Antibody Fv variants against a Moraxellaceae immunity protein 40 domain

The target was an immunity protein 40 domain-containing protein from Moraxellaceae: MPIELIQDFFVLCNDEKILILGGDIYEKLQDGQFVATYDNWYYEGYNFSESIEMANIYLNKLNEENLYVSFILNN

The starting Fv, with heavy (HC) and light (LC) chains each numbered sequentially: VH: EVQLVQSGAEVKKPGESLKISCKGSGYYFTNSNIGWVRQMPGKGLEWMGIIWPHNSEIRYSPSFQGQVTISADKSITTAYLQWSSLKASDTAMYYCARIGNGGFEITIYWGQGTLVTVSS VL: DIVMTQTPLSSPVTLGQPASISCRSSQSVLNRFGDTYLSWLQQRPGQPPRLLIYKVSNRASGVPDRFSGSGAGTDFTLKISRVEAEDVGVYYCMQSLGATITFGGGTKVEIK

Predicted starting complex, target first:
């Protein structure tokens, strides 16, 4: 998921009570390939709202273009 | 609370196989990594490798590539470290560790250690 | 791989006096987003390691304020302002940039 779209995704997570367990950050290269940055976060708790807040805080500190996040969700 | 519980101490002979385990609890096993660390008697810490259970990616330290096998079984929240043929030089304490990143804070949870003794 | 070099190997300290441990990395441990992935671990005799300091200078939960970390680039320092008996053990610097982790060789702190 492009990082530009995370706010729309967070609205969905809030509405659906989705627990965000963490995510991995990827970069899309100019040739269209994706490479891992190995930057990531993990949420250790069980509170849906807290998990969304942690994801939001982490992802908003990233300030590069062409970044993508692969979320880990509890379903 | 996050806990990593390792299998018990092992006494083995050179040439024998061995698989030791690290069972995680108190977190979602698939959202994190498990790393393995060797500490030879009286020596420092050595990173062996790491597994990310959510995508089954494994990275070995160059010194341990081809020397051990790291694996995980998500169904029982357990990571493994395995030798096909033990050497006396494999005598050491082995720790599993989980590194967490909560955005700003880094946390590390350690297993209690598994002592492996390999002697003829 | 990033090599981590610690000095001294042993630091005998009088109780209540300061201790200082140095760590040098063979290359930068700054990630692309501006975080420096340098940590300090404490290992008491017979115990697993314990995280003291992460990202150069941040104390982990439950770590007393007599422990402080500093540094930039490739040179990092752990300081204990007043060594207590419970501080005896081996201290390691650790880098966790990317998918690889390496440790310094360790520094033994003991009461003389």
């Amino acid at each position: 998921m492009p990082i530009e779209l995370i706010q729309d995704f967070f609205v969905l997570c809030n509405d659906e009570k989705i627990l965000i367990l963490g995510g991995d950050i990827y970069e899309k290269l100019q040739d269209g390939q994706f490479v891992a940055t190995y930057d990531n976060w993990y949420y250790e708790g069980y509170n849906f709202s807290e998990s969304i807040e942690m994801a939001n805080i982490y992802l908003n500190k990233l300030n590069e273009e062409n970044l993508y996040v692969s979320f880990i969700l509890n379903n | 609370e996050v806990q990593l519980v390792q299998s018990g101490a092992e006494v083995k002979k050179p040439g024998e196989s061995l698989k030791i385990s690290c069972k995680g609890s108190g977190y979602y096993f698939t959202n994190s990594n498990i790393g393995w660390v060797r500490q030879m008697p009286g020596k420092g810490l050595e990173w062996m490798g790491i597994i990310w259970p959510h995508n089954s990616e494994i990275r070995y330290s160059p010194s341990f590539q081809g020397q051990v096998t790291i694996s995980a079984d998500k169904s029982i929240t357990t990571a493994y470290l395995q030798w096909s043929s033990l050497k006396a030089s494999d005598t050491a304490m082995y720790y599993c560790a989980r590194i967490g990143n909560g955005g700003f804070e880094i946390t590390i949870y350690w297993g209690q250690g598994t002592l492996v003794t390999v002697s003829s | 791989d990033i090599v981590m070099t610690q000095t001294p190997l042993s630091s005998p300290v009088t109780l209540g006096q300061p201790a200082s441990i140095s760590c040098r990395s063979s290359q930068s441990v700054l990630n692309r987003f501006g975080d420096t992935y340098l940590s300090w671990l404490q290992q008491r005799p017979g115990q697993p390691p314990r995280l003291l300091i992460y990202k150069v200078s941040n104390r982990a939960s439950g770590v007393p304020d007599r422990f402080s970390g500093s540094g930039a680039g490739t040179d990092f320092t752990l300081k204990i302002s007043r060594v207590e008996a419970e501080d005896v053990g081996v201290y390691y610097c650790m880098q966790s940039l990317g998918a690889t982790i390496t440790f310094g060789g360790g520094t033994k702190v003991e009461i003389k």

All structures and binding effects described here were predicted by a model, and none is an experimental finding.

Trial 1 swapped HC N33→S and HC T107→K, and the variant was predicted to perform better than the starting design. HC T107, in CDR-H3, had made no stable contact, whereas the longer, positively charged lysine formed a salt bridge with target E44. HC position 33 had no lasting contact in either form. The bridge was the likelier cause, though neither swap was tested alone. Both were carried forward.

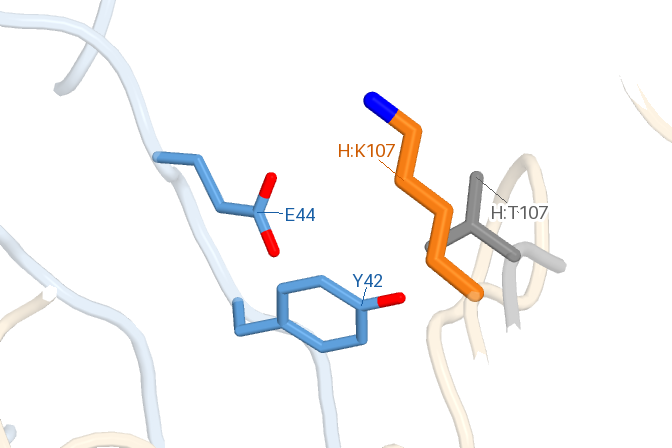
HC T107→K, with the old side chain in gray, the new one in orange and target Y42 and E44 in blue. Throughout, dashed lines are the polar contacts of just the one model drawn; the text counts only contacts that most of the models share.

Trial 2 combined HC N31→R, HC E57→H and HC R98→N, and predicted affinity was far lower than for the best design so far. HC N31 had hydrogen-bonded to the backbone of target L21, HC E57 had hydrogen-bonded to target Y38, and HC R98 had formed a salt bridge with target E44. The variant could not be placed reliably on the target, so the loss could not be traced to any one contact. The swaps were dropped.

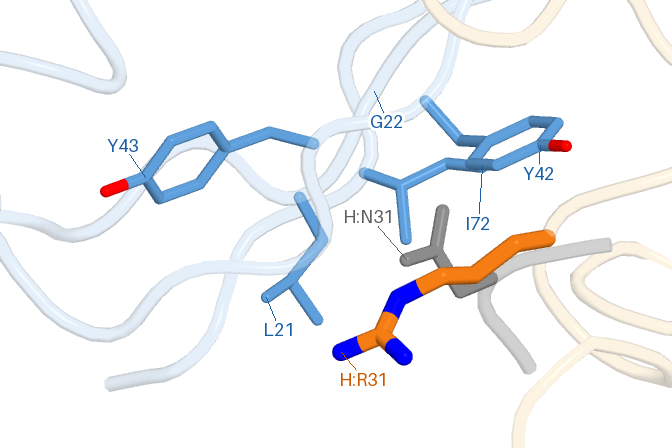
HC N31→R with target L21, Y42, Y43 and I72.

In trial 3, HC G26→V had no appreciable effect on predicted affinity. The CDR-H1 glycine had only grazed target Y46, and valine found no stable partner. Nearby, HC Y28 traded target L21 and N74 for E44, and HC Y27 gained a hydrogen bond to the backbone of target G45. These changes may have offset each other. The swap was not kept.

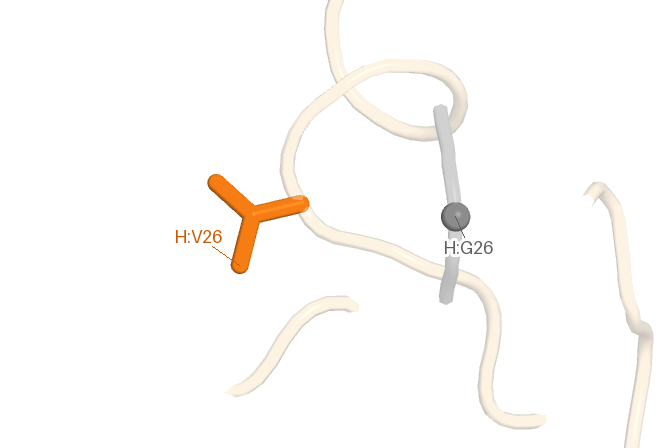
HC G26→V, with the old binder laid onto the new pose and no target residue near enough to draw.

Trial 4 made the swap LC R32→W, and the modelled hold on the target became much looser. The CDR-L1 arginine had formed salt bridges with target E27 and E64 while resting against T37. No dependable pose emerged for the variant, but a bulky, neutral ring was presumably a poor substitute for a positive charge between these carboxylates. Arginine stayed.

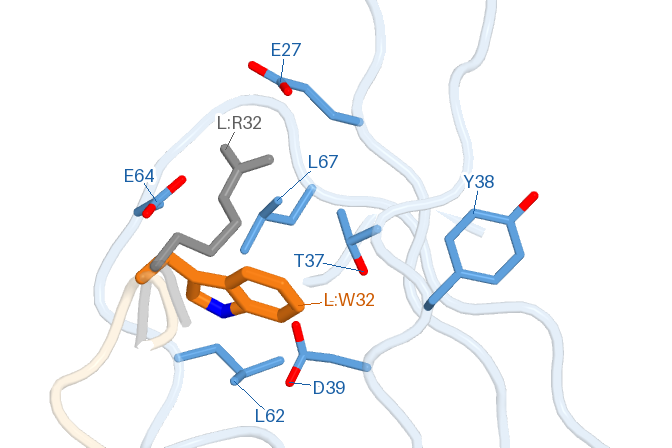
LC R32→W laid onto the earlier design's pose, with target E27, T37, D39 and E64.

The HC F104→L variant of trial 5 was predicted to perform on par with the best design so far. In CDR-H3, phenylalanine had lain against M54, I57 and Y58 of a target helix, while leucine met K61 farther along it. A smaller hydrophobic side chain apparently served about as well, and the swap was not adopted.

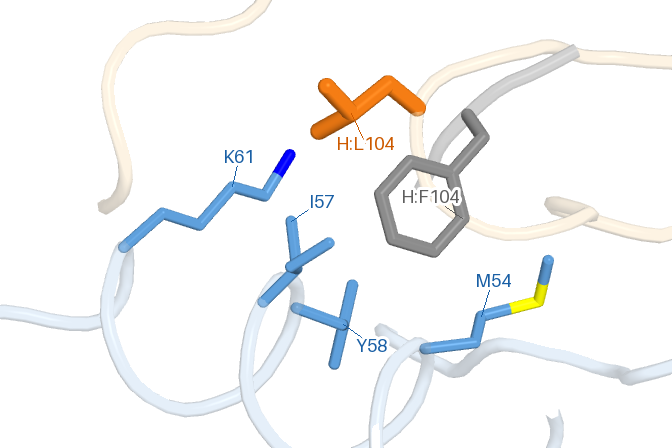
HC F104→L with target M54, I57, Y58 and K61.

With HC H54→A in trial 6, predicted affinity was essentially unchanged. The CDR-H2 histidine had hydrogen-bonded to target D24, and alanine made no lasting contact. The bond may have been worth little, as is common when water can satisfy the same polar groups. Histidine was retained.

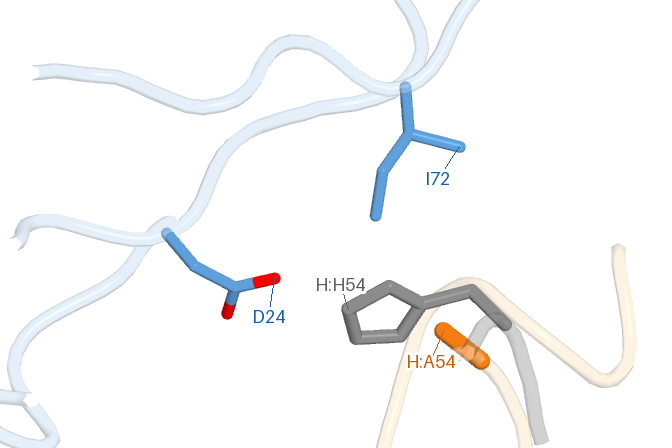
HC H54→A with target D24 and I72.

Trial 7 brought together HC Y28→H, HC N101→F and LC G98→Y, with no net effect expected on affinity. In CDR-H1, tyrosine had contacted target L19, L21 and N74, hydrogen-bonding to the last. Histidine kept target L21, reached E44 and Y46, and hydrogen-bonded to the G45 backbone. HC R59 also settled against target Y38. The new rings of HC F101 and LC Y98 only skimmed the target, like the residues they replaced. The variant was set aside.

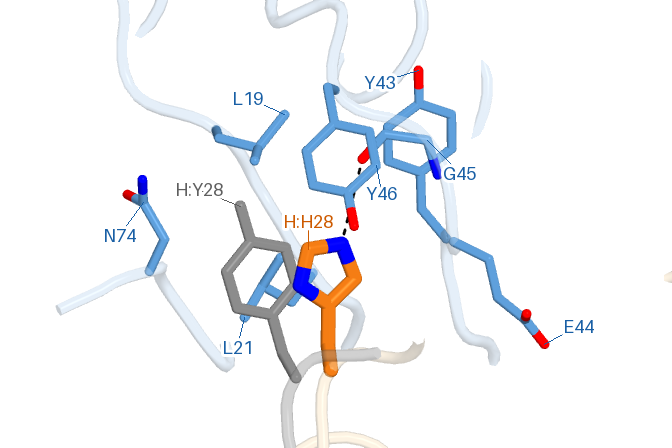
HC Y28→H with target L19, L21, E44, G45, Y46 and N74.

Trial 8 swapped HC Y28→H, HC T30→D and LC A99→G, and the predicted hold was tighter. HC H28 again lay against target L21, E44 and Y46 and bonded to the G45 backbone. HC position 30 stayed at the fringe of target I72. In CDR-L3, losing the alanine methyl loosened contact with target Y38, while HC R59 came to rest against that tyrosine. The histidine and HC R59 contacts had also appeared in trial 7 without a gain, so they did not fully explain this one. All three swaps were carried forward.

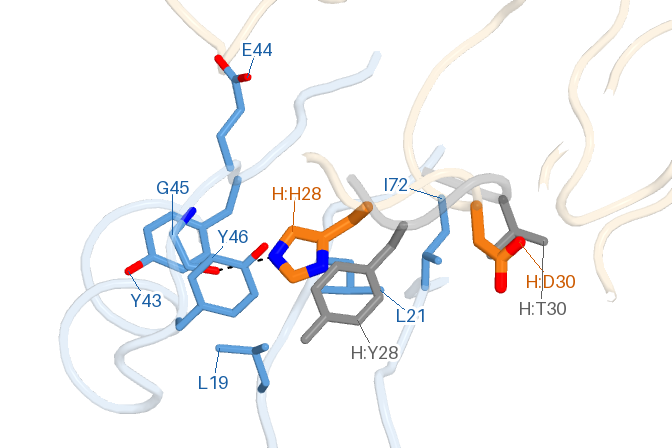
HC Y28→H and HC T30→D with target L21, E44, G45, Y46 and I72.

In trial 9, the variant with HC N101→P and HC G102→A was predicted to perform worse than the best design so far. Both CDR-H3 positions had made only glancing contact. Proline now sat against target N40, W41 and Y42, and the alanine backbone hydrogen-bonded to N40. However, HC K107 lost its salt bridge to target E44, and HC E57 stopped packing against target Y38. Stiffening the loop may have cost more than the local contacts returned. Neither swap was kept.

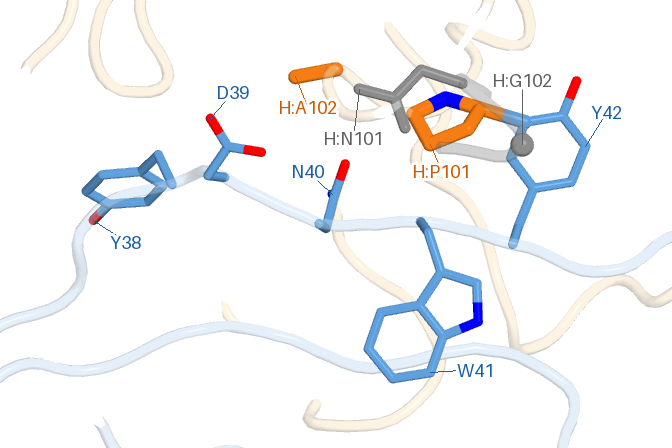
HC N101→P and HC G102→A with target Y38, N40, W41 and Y42.

Once trial 10 introduced HC E57→F, HC R59→D and LC N31→R, computed affinity was lower. The two CDR-H2 swaps gave up a hydrogen bond and close packing at target Y38. At LC position 31, a hydrogen bond to target D39 became a salt bridge, and the arginine also bonded to the target's Y38 backbone. The CDR-H2 losses, along with a broken bridge from HC K107 to target E44, plausibly outweighed these gains. The set was discarded.

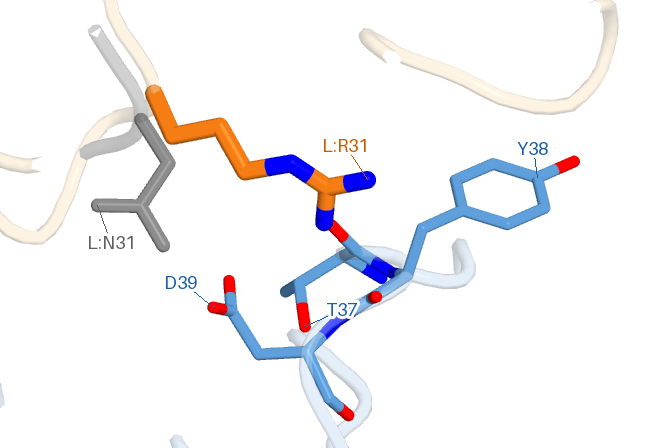
LC N31→R with target T37, Y38 and D39.

Trial 11 tested HC H28→I, HC R98→Y and HC Y109→K, and the predicted effect on affinity was detrimental. Isoleucine retained only target L21 from the histidine's contacts. HC Y98 offered target E44 a neutral hydrogen bond in place of a salt bridge, and HC K109 found no partner where tyrosine had brushed E44. Weaker engagement of this acidic loop was a likely cause, though no single swap could be blamed. None was kept.

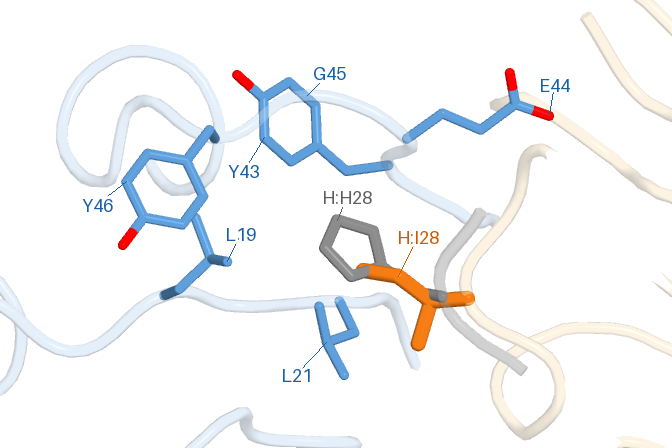
HC H28→I with target L21, E44, G45 and Y46.

Trial 12 repeated HC F104→L on the updated design, and the modelled hold was neither tighter nor looser. Here phenylalanine had contacted target I57, Y58 and K61, and leucine settled on M54 and Y58. LC Y37 also gained a hydrogen bond to target D39. The helix again seemed to accept either hydrophobic residue, and phenylalanine remained.

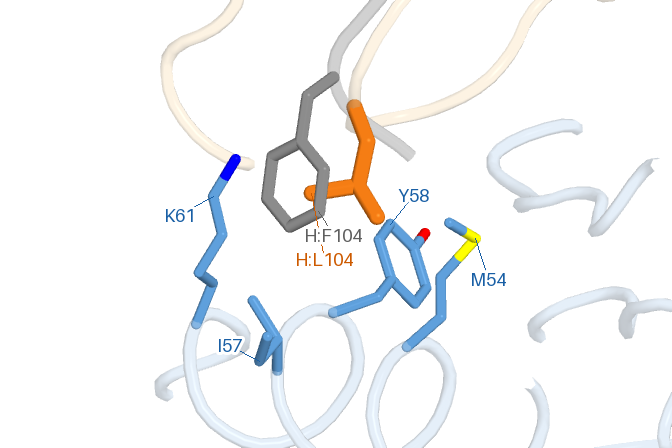
HC F104→L beside target M54, I57, Y58 and K61.

The trial 13 variant, HC N31→S with HC Y109→K, was predicted to roughly match the best design so far. Serine stayed against target L21 but lost the asparagine's hydrogen bonds to the L21 and Y43 backbones and its packing with Y42 and I72. HC K109 again gave up a faint touch on target E44. The contacts did not explain why these losses were tolerated. The pair was not adopted.

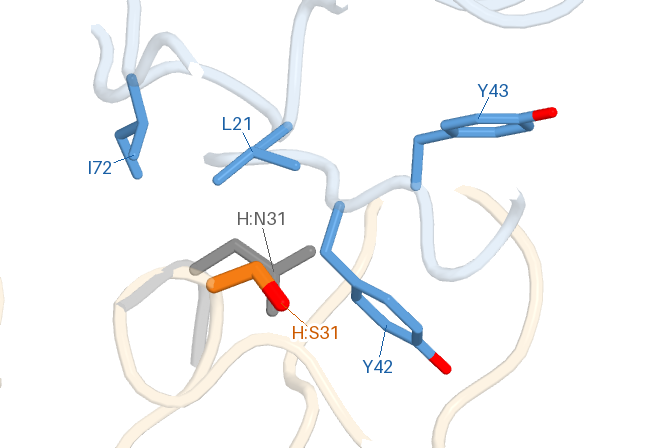
HC N31→S with target L21, Y42, Y43 and I72.

With HC G100→P in trial 14, expected affinity stayed about the same. The CDR-H3 glycine had scarcely reached target Y42. Proline packed against it, and the HC G102 backbone gained a hydrogen bond to target N40. The constraint that proline puts on a backbone may have cancelled these gains, and the swap was not kept.

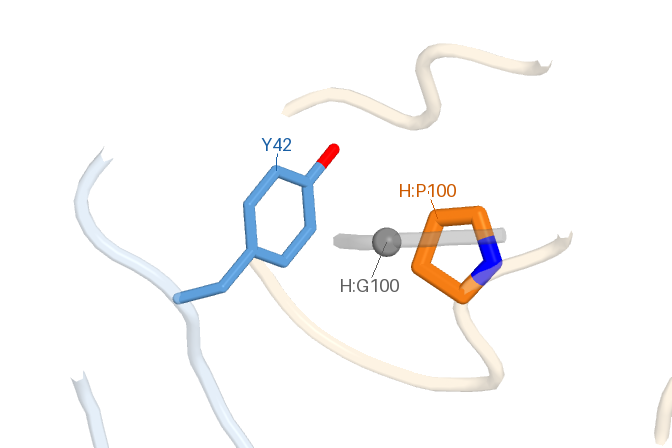
HC G100→P with target Y42.

Trial 15 paired HC G100→R with HC G102→W, to the detriment of predicted affinity. Where the glycines had made little contact, arginine lay on target Y42 and formed a salt bridge with E44, and tryptophan also pressed against E44. HC K107 lost its own bridge to that glutamate, which suggested that the large side chains had crowded out an existing partner. Both swaps were dropped.

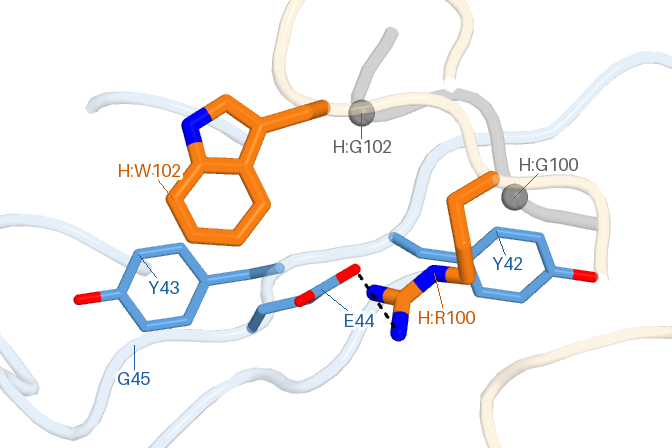
HC G100→R and HC G102→W with target Y42, Y43, E44 and G45.

Trial 16 swapped HC G100→L, and the predicted hold on the target tightened. Leucine turned the glycine's slight touch on target Y42 into packing against Y42 and E44. HC Y109 gained a hydrogen bond to target E44, although HC N31 lost its bond to the target's L21 backbone and its contact with Y42. Leucine probably filled the space without proline's rigidity or arginine's competing charge, leaving the HC K107 bridge intact. It was carried forward.

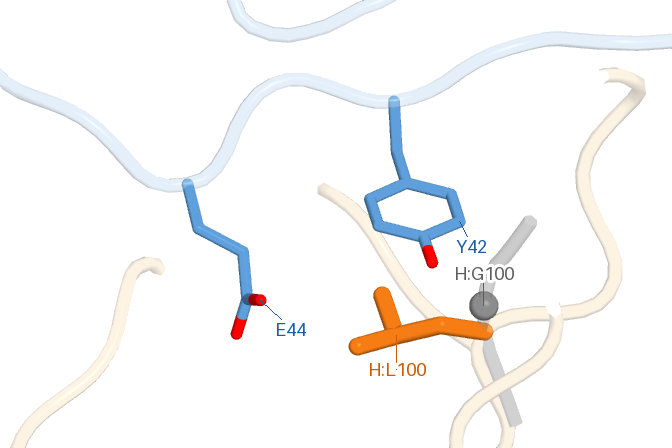
HC G100→L with target Y42 and E44.

In trial 17, the variant with HC H28→Y and LC R32→H was predicted to fall short of the best design so far. Tyrosine regained target L19 and N74 but left E44 and the G45 backbone. LC H32 hydrogen-bonded to target D39 instead of bridging to E27 and E64, and neighbouring LC F33 lost contact with target E64 and L67. The result fitted trial 4 in suggesting a need for arginine, though the HC swap may have contributed. Neither was kept.

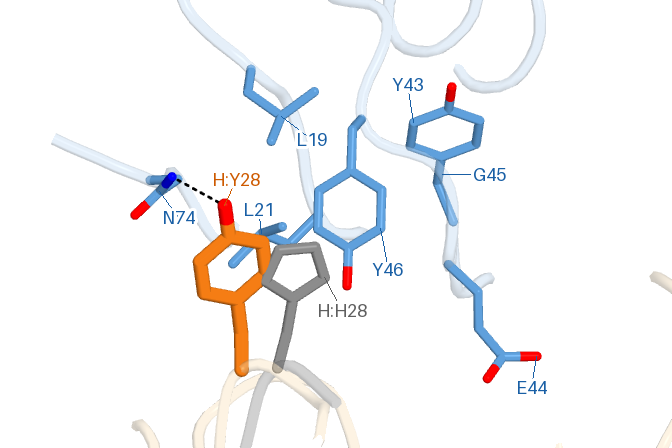
HC H28→Y with target L19, L21, E44, G45, Y46 and N74.

With HC F104→N in trial 18, predicted affinity was lower. Phenylalanine had covered target W41, M54, I57 and Y58. Asparagine contacted target W41 and Y42 and hydrogen-bonded to the Y42 backbone, but it left the helix. Since leucine had been tolerated twice, the position appeared to need a hydrophobic side chain, aromatic or not. The swap was rejected.

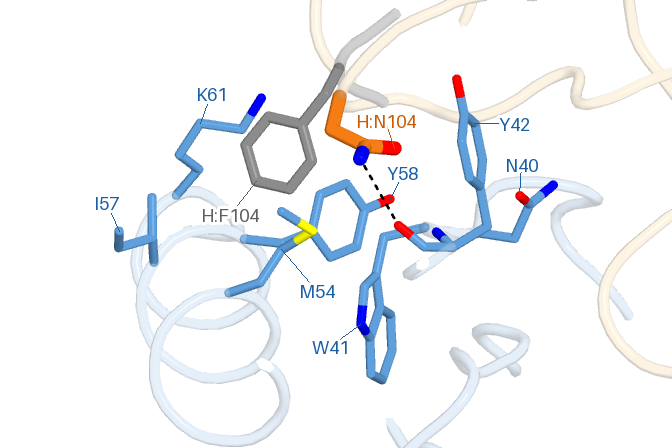
HC F104→N with target W41, Y42, M54, I57 and Y58.

The best design overall came from trial 16 and was predicted to bind far better than the start. It carried HC Y28→H, HC T30→D, HC N33→S, HC G100→L, HC T107→K and LC A99→G.

Its sequence was: VH: EVQLVQSGAEVKKPGESLKISCKGSGYHFDNSSIGWVRQMPGKGLEWMGIIWPHNSEIRYSPSFQGQVTISADKSITTAYLQWSSLKASDTAMYYCARILNGGFEIKIYWGQGTLVTVSS VL: DIVMTQTPLSSPVTLGQPASISCRSSQSVLNRFGDTYLSWLQQRPGQPPRLLIYKVSNRASGVPDRFSGSGAGTDFTLKISRVEAEDVGVYYCMQSLGGTITFGGGTKVEIK

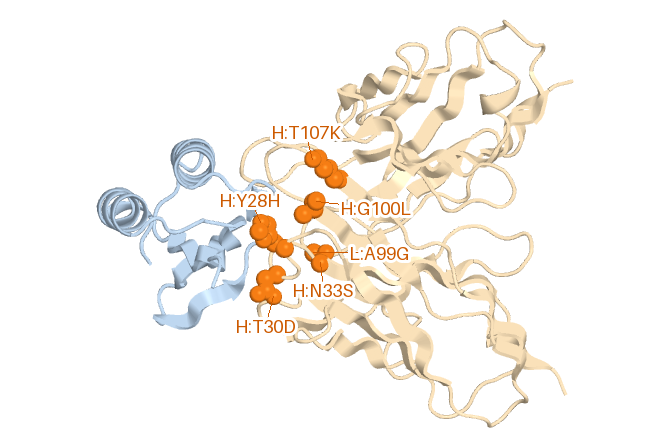
The final complex, with the target in pale blue, the binder in pale orange and side chains that differ from the start as orange spheres.

The final interface was modelled with moderate confidence. The predictions favored positive side chains facing the target's glutamates: LC R32 at E27 and E64, and HC R98 and HC K107 at E44. They also favored hydrophobic packing, with leucine at HC position 100 against target Y42 and phenylalanine or leucine at HC position 104 against the helix. Around these, HC H28 met the target's E44 to Y46 loop, HC W52, E57 and R59 gathered at target Y38, and LC F33 lay against target L62 and L67, though none of these was tested alone.

The predictions argued against replacing LC R32 with a neutral ring or putting a small polar residue at HC position 104. They also disfavored the combinations that removed HC R98, stripped the CDR-H2 contacts with target Y38, or enlarged HC G102 along with a nearby residue. Every variant seen to lose the bridge from HC K107 to target E44 was predicted to bind more weakly, whatever contacts it gained.